# Side-chain replacements in a minibinder for ribosomal protein L1

The target is ribosomal protein L1 from green plants (Viridiplantae).

Target sequence: MGKDQPIPVKEQQVKKAVAALIKHITKGKDGGSELFEDEQLINLVISLKKTPQQNSNKPHRIDIPHPLYNVDSSEVCLLVKDKKGEGHKEAKLRVQESANCGVSKVIGVSKLKANYVPFEAKRKLCDQYDVFLADSRILPILPKLLGKSFFKKKKQPIAVDLTKKNWALQIKKAVHATYLFLSGGNCLNIRVATVAMSEEEIAANVMAAIENAVNHVPQKWKNVQALFLKSDESLALPLYTALPDAVQRIDGIEAASDAKADVPKSQNKEAKPVTTPAKGVAGKTKAAGAKPKASVAGKPVSAVKRKKAVGGKTA

Starting binder: DFEGLSPELQRIVRMYIRFIMMFKRMGDPGPEPVAYTQERLKNILRRQGVSPYRYYEYLYVDN

The two are predicted to dock like this:
Amino acid sequence: MGKDQPIPVKEQQVKKAVAALIKHITKGKDGGSELFEDEQLINLVISLKKTPQQNSNKPHRIDIPHPLYNVDSSEVCLLVKDKKGEGHKEAKLRVQESANCGVSKVIGVSKLKANYVPFEAKRKLCDQYDVFLADSRILPILPKLLGKSFFKKKKQPIAVDLTKKNWALQIKKAVHATYLFLSGGNCLNIRVATVAMSEEEIAANVMAAIENAVNHVPQKWKNVQALFLKSDESLALPLYTALPDAVQRIDGIEAASDAKADVPKSQNKEAKPVTTPAKGVAGKTKAAGAKPKASVAGKPVSAVKRKKAVGGKTA
Amino acid sequence: DFEGLSPELQRIVRMYIRFIMMFKRMGDPGPEPVAYTQERLKNILRRQGVSPYRYYEYLYVDN
């Protein structure tokens, strides 16, 4: 994190948002709703001005200082390319050779096609493991093989490059990172933390995610409309909002006091001096129909508008 | 109302007001999310030359 480039979001601001989010979540529930302790996710939401156009659905890896999952404790399933007849044997041997690789199960595409066809088999597979990794070469065919339940539970497989030699390092990096998918329209969502993490850890992950993710967005900060910190589905706190460009706006045609939004734009039509429509509409005499009604008791009210109202004088 | 604001600023103000009202409706959410969001909108309005008091019921009335 050290040599930061100035970004329009300060860590102290993020810490305030994190504190407010956590207090809201914990106040909404006394310790009775224990589910939030382990499972409720905190997301960085990036709202873009223009939807990105991507030729590839390859996600961008975002390194975070405090991983959501860990190769040492999480159940990790690796999906591999295999050959008919040999299955995933070679991949299994390579995982065994790297005992600290962190992979709990290796499944080849052939086995996935043969043994995991029913919806219930896909659901059981999805529930058995915390993280799914997949050889990047087979990733495009996996949505049909795994079904929609993987996306509904946010367990779509994370790509790893199994053509390289250092699988243990790649698997560790893949499990410890979070991911940005640019093919999701103009609103991007990055998992950055769980509620169980400390506020300092959450803020560090958010800052790292902001810095890293915006670099992958086309046109970077110019394309960022807003950033939000959000728990699952209920709460979004703004971290950043792009403001309209200033304003200096209209070149010398600064309107009067009420101009901010109205008049300036309309006057570009040149006719400004000439159309003092005020004159026609102004029937400012309409003011005569105005209000004042001051309802003054002493004044019998010449009601006209005047206070004439005679107010007590007279008139 | 939003007259006098640019279309971009109108969208921003509507979004923040919606968040503020959502937080207030969530029963007893605690003051920090509401106050955090109110302060962010006040600062945006000040930078844009708009008085925060124009939206008094959303920005200065506590929950």

Every binding outcome here is computed from structures that are themselves predicted, so nothing is measured.

## Tyr36Phe

What happens when Tyr36, in the binder's second helix, gives up its hydroxyl? The replacement is expected to reduce affinity. Tyrosine rests against target Lys16, Ala17 and Leu237 and hydrogen-bonds to the backbone of Pro238. Phenylalanine cannot make that bond, and the binder's placement becomes uncertain, suggesting that the starting design relies on it.

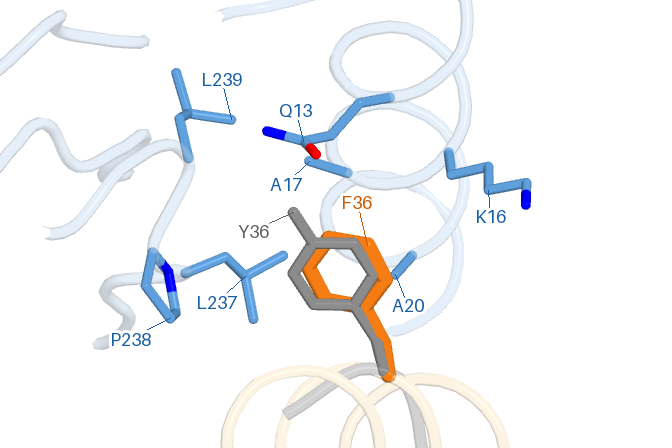
Tyr36Phe on the earlier pose, with the old side chain gray, the new one orange and target residues, including Leu237 and Pro238, blue. Throughout, dashed lines are the polar contacts of just the one model drawn; the discussion ignores those that don't recur across predictions.

## Ile12Met/Asp28Glu/Pro29Val

How does the starting design take changes spread across both helices and their connecting loop? Predicted affinity falls. Ile12 originally contacts target Thr241, while Asp28 and Pro29 only graze the target around Lys27. Flexible methionine may fit less snugly than branched isoleucine, but this candidate has no dependable pose and the effects cannot be separated.

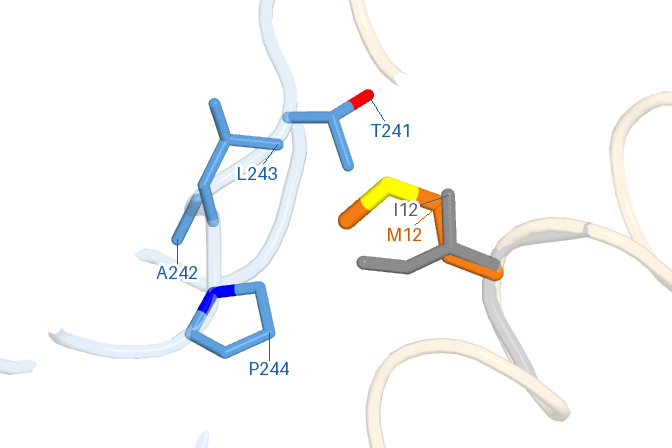
Ile12Met on the earlier pose, near target Thr241 and Leu243.

## Gly4His/Glu32Asp/Tyr36Phe

What if Phe36 comes with a loop histidine and a shorter acid? The combination is expected to reduce affinity. In the starting binder, Gly4 hardly reaches the target, while Glu32 forms a salt bridge with target Lys23. The new contacts are unresolved, though Tyr36Phe alone is already unfavorable in this background.

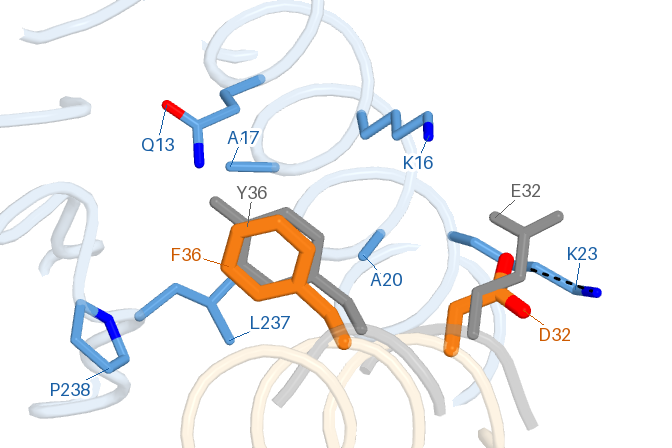
Tyr36Phe and Glu32Asp, with target Ala20, Lys23 and Pro238.

## Met15Tyr

How does an aromatic ring fare at position 15 of the first helix? Weaker binding is predicted. Met15 lies against target Phe228, and with tyrosine there is no convincing placement for the binder. A rigid, polar-tipped ring may be harder to accommodate here than pliable methionine.

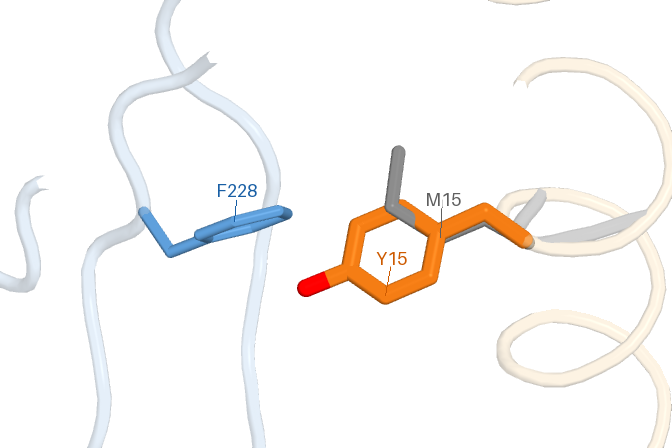
Met15Tyr on the earlier pose, beside target Phe228.

## Leu9Tyr/Tyr16His/Tyr36Thr

What follows from adding one tyrosine and replacing two others? Affinity is expected to drop. Leu9 only brushes target Pro244, but Tyr16 and Tyr36 each combine packing with a hydrogen bond, to target Thr241 and Pro238 respectively. Smaller side chains may not span those distances, although an uncertain pose leaves each replacement's share unknown.

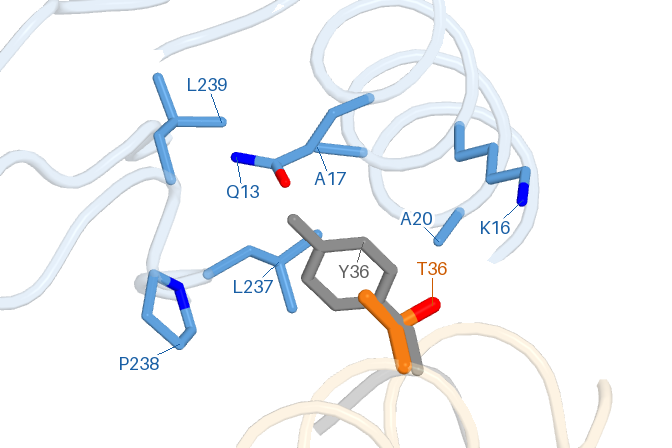
Tyr36Thr on the earlier pose, among target Lys16, Ala17, Leu237 and Pro238.

## Tyr16Gln

And if only Tyr16, in the first helix, changes? This too is expected to reduce affinity, leaving the starting binder as the best design so far. Tyrosine covers target Pro238 while bonding to Thr241. Glutamine can form hydrogen bonds but yields no reliable pose, so the ring's surface and reach probably matter.

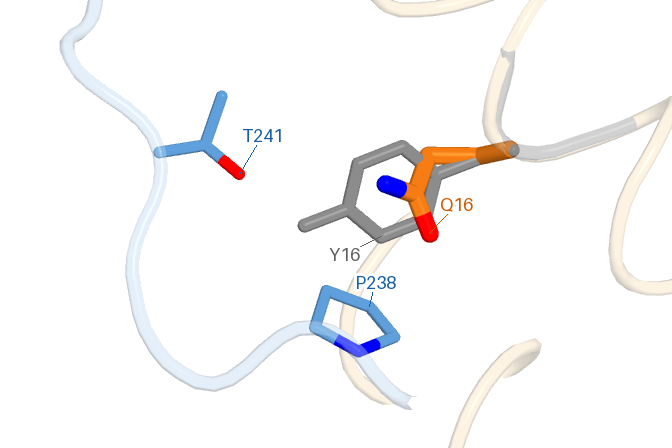
Tyr16Gln on the earlier pose, beside target Pro238 and Thr241.

## Pro29Arg

What does arginine do at the beginning of the second helix? It is expected to enhance affinity greatly. Proline only skims target His24 and Lys27, whereas Arg29 lies against both and against Gly28. Its backbone also hydrogen-bonds to target His24, plausibly through the amide hydrogen that proline lacks.

The binder shifts, and its Glu32 gains a salt bridge with target Lys27. This candidate becomes the best design so far.

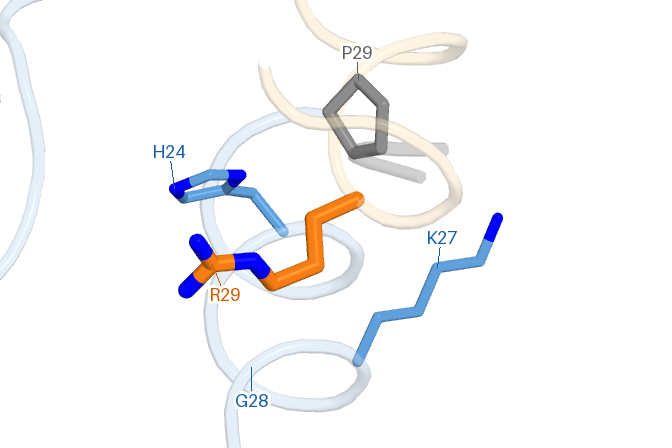
Pro29Arg with target His24, Lys27 and Gly28, the old binder overlaid on the new pose.

## Pro33Leu

With Arg29 in place, what about leucine one helical turn along? Predicted affinity rises. Pro33 contacts target His24, while leucine also reaches Ala20, Leu235 and Leu237, bridging a target helix and strand.

That hydrophobic coverage, perhaps helped by a more regular binder helix, appears to outweigh the packing lost as the pose moves: binder Tyr36 against target Pro238, and binder Gln48 against target Pro244. Leu33 is carried forward with Arg29.

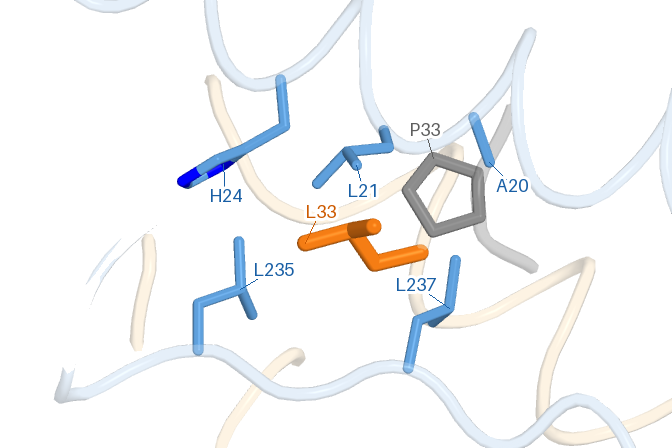
Pro33Leu among target Ala20, His24, Leu235 and Leu237.

## Asp28Glu/Arg29Lys/Glu32Asp

Does side-chain shape matter when every charge is preserved? These replacements are expected to reduce affinity. Lys29 keeps the backbone bond to target His24 and contact with Gly28, but loses arginine's other bonds to His24 and its packing against His24 and Lys27.

Binder residue 28 also loses a backbone bond to target Lys27, while Asp32 retains the salt bridge. The losses at 28 and 29 therefore seem the likelier causes.

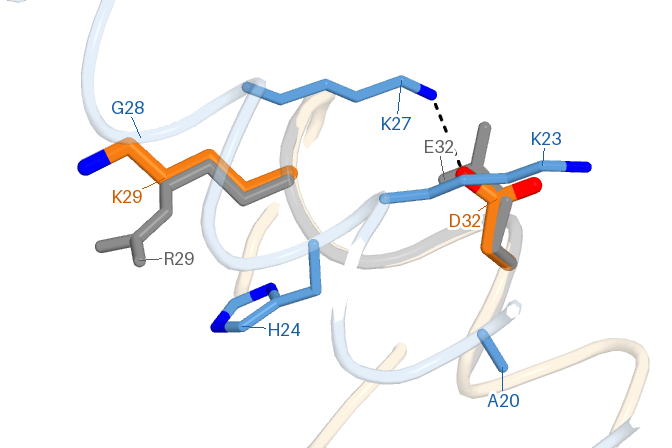
Arg29Lys and Glu32Asp with target Lys23, His24 and Lys27, the old binder overlaid on the new pose.

## Arg46Met

What comes of removing a positive charge late in the second helix? Expected affinity is essentially unchanged. Neither arginine nor methionine makes lasting contact with the target, which probably explains the indifference despite a shift in pose. Arg46 stays.

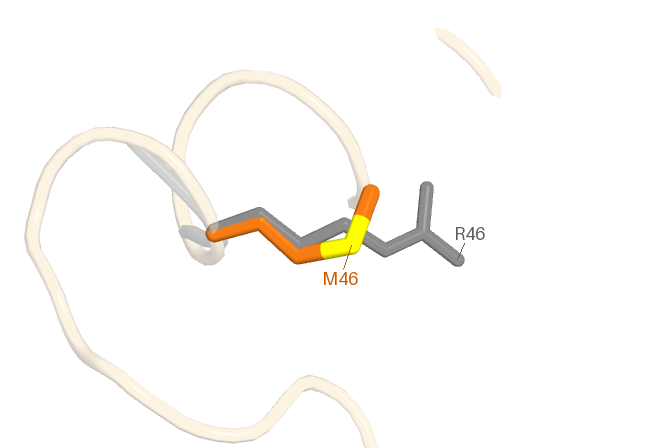
Arg46Met, the old binder overlaid on the new pose, with no target residue near enough to draw.

## Glu32Pro

How does the second helix respond to proline at position 32? Binding is predicted to weaken. Proline still touches target Ala20 and Lys23 but cannot pair with the charge of Lys27. Binder Gln48 regains packing against target Pro244, apparently too little to offset the missing salt bridge and any strain in the helix.

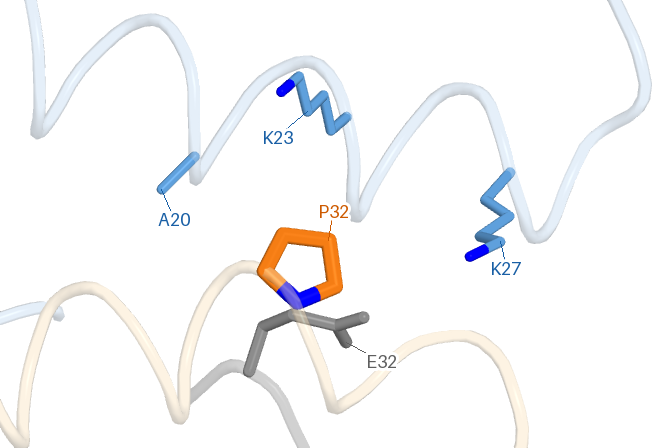
Glu32Pro beside target Ala20, Lys23 and Lys27.

## Arg29Val

What if position 29 carries a compact hydrophobic side chain? Valine is expected to reduce affinity. It preserves the backbone bond and packing with target His24, but gives up the other hydrogen bonds and the contacts with target Lys27 and Gly28. Arginine's advantage thus seems to go beyond simply removing proline.

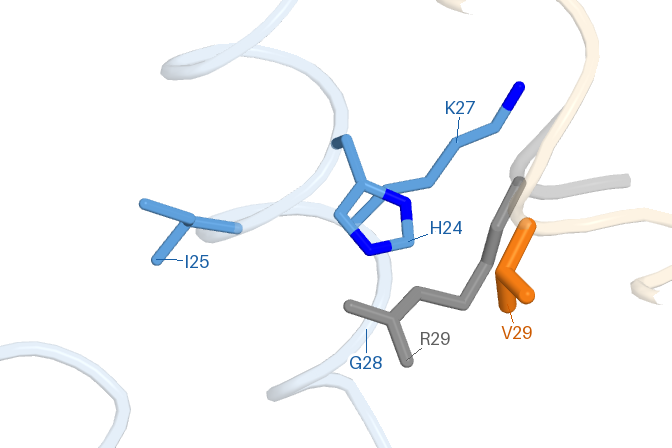
Arg29Val near target His24, Lys27 and Gly28.

## Glu32Asp/Arg40Gln/Tyr53Leu

Where do two shorter side chains in the second helix and a loop leucine lead? Predicted affinity stays about level, and the candidate is not kept. Asp32 forms salt bridges with target Lys23 and Lys27, and Gln40 adds a hydrogen bond to target Gln13, which Arg40 already touches. Binder position 53 remains off the interface.

The extra bonds bring no evident gain, and the contacts do not say why. Either acid appears workable at 32.

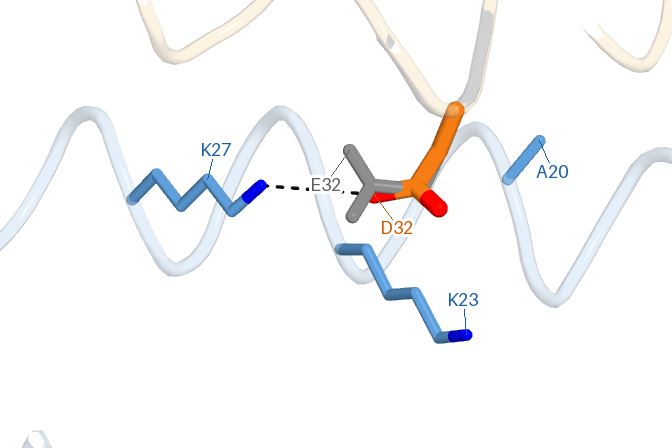
Glu32Asp with target Ala20, Lys23 and Lys27, the old binder overlaid on the new pose.

## Leu33Met/Tyr36Glu/Arg40His

What happens when three successive turns of the second helix change together? A large loss of affinity is expected. Leu33 and Tyr36 normally share the nonpolar patch around target Ala20 and Leu237, with Arg40 against target Gln13. This candidate cannot be placed reliably. Putting charged glutamate on that patch is a plausible cause, though it is not tested alone.

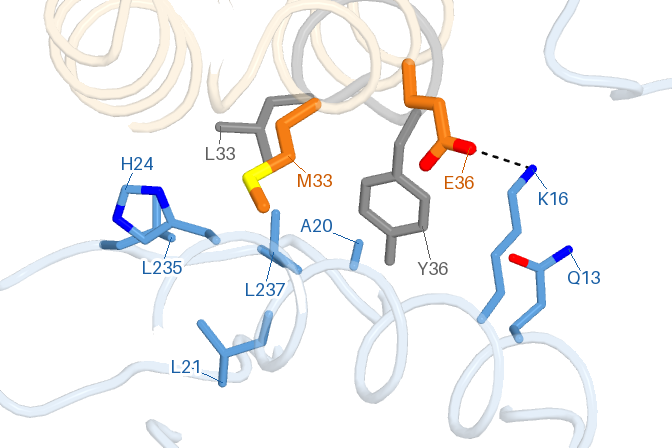
Tyr36Glu and Leu33Met among target Lys16, Ala20, His24 and Leu237.

## Tyr36Phe/Arg40Met/Gln48Met

How does a more hydrophobic second helix fare? The set is expected to enhance affinity and is kept. Phe36 loses the hydrogen bond to target Pro238 and contact with Ala20, but sits against Gln13, Lys16, Ala17 and Leu237. Met40 keeps contact with target Gln13 and adds Leu239. Met48 trades a hydrogen bond to the backbone of target Pro244 for packing against Leu243 and Pro244.

Tyr36Phe is unfavorable in the starting design, so context seems to matter. The methionines, Arg29 and Leu33 may make the hydroxyl dispensable in this shifted pose, but no single replacement can take the credit.

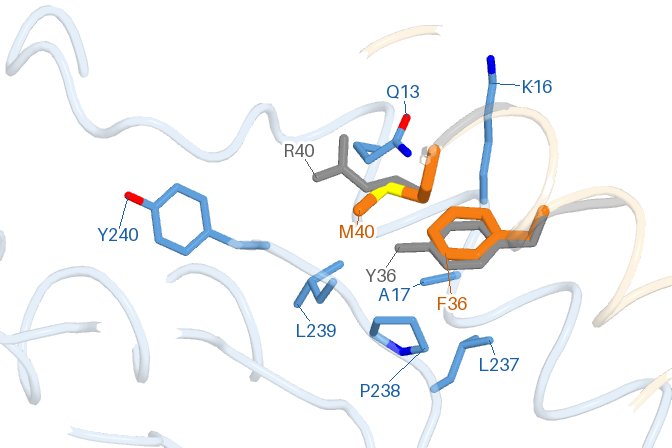
Tyr36Phe and Arg40Met with target Gln13, Leu237 and Leu239, the old binder overlaid on the new pose.

## What this target wants from a binder

The best design overall carries Pro29Arg/Pro33Leu/Tyr36Phe/Arg40Met/Gln48Met. Its interface is confidently modelled, and its expected affinity is far above that of the start.

Final binder: DFEGLSPELQRIVRMYIRFIMMFKRMGDRGPELVAFTQEMLKNILRRMGVSPYRYYEYLYVDN

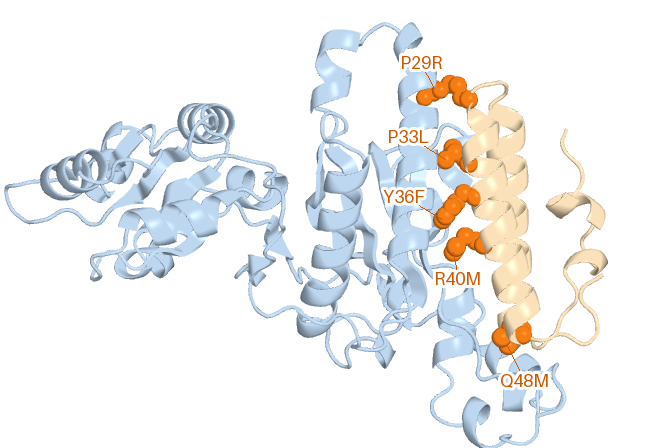
The final complex, with the target pale blue, the binder pale orange and side chains that differ from the start as orange spheres.

Near target His24 and Lys27, the predictions favor arginine at binder position 29, for reach and hydrogen bonding, and an acid at 32. Further along the second helix they favor nonpolar packing: leucine at 33 and an aromatic ring at 36 over target Leu237, with Phe36, Met40 and Met48 supported as a set.

On the first helix, they favor keeping Tyr16 against target Pro238 and Thr241, and methionine over tyrosine at 15. Binder Ile12, Phe19, Phe23 and Ile44 supply further hydrophobic contact, though none is varied alone.

The predictions argue against proline at 29, 32 or 33 and valine at 29. Candidates with a small polar or charged residue at 36 also fare poorly, as does removing the Tyr36 hydroxyl without added packing elsewhere.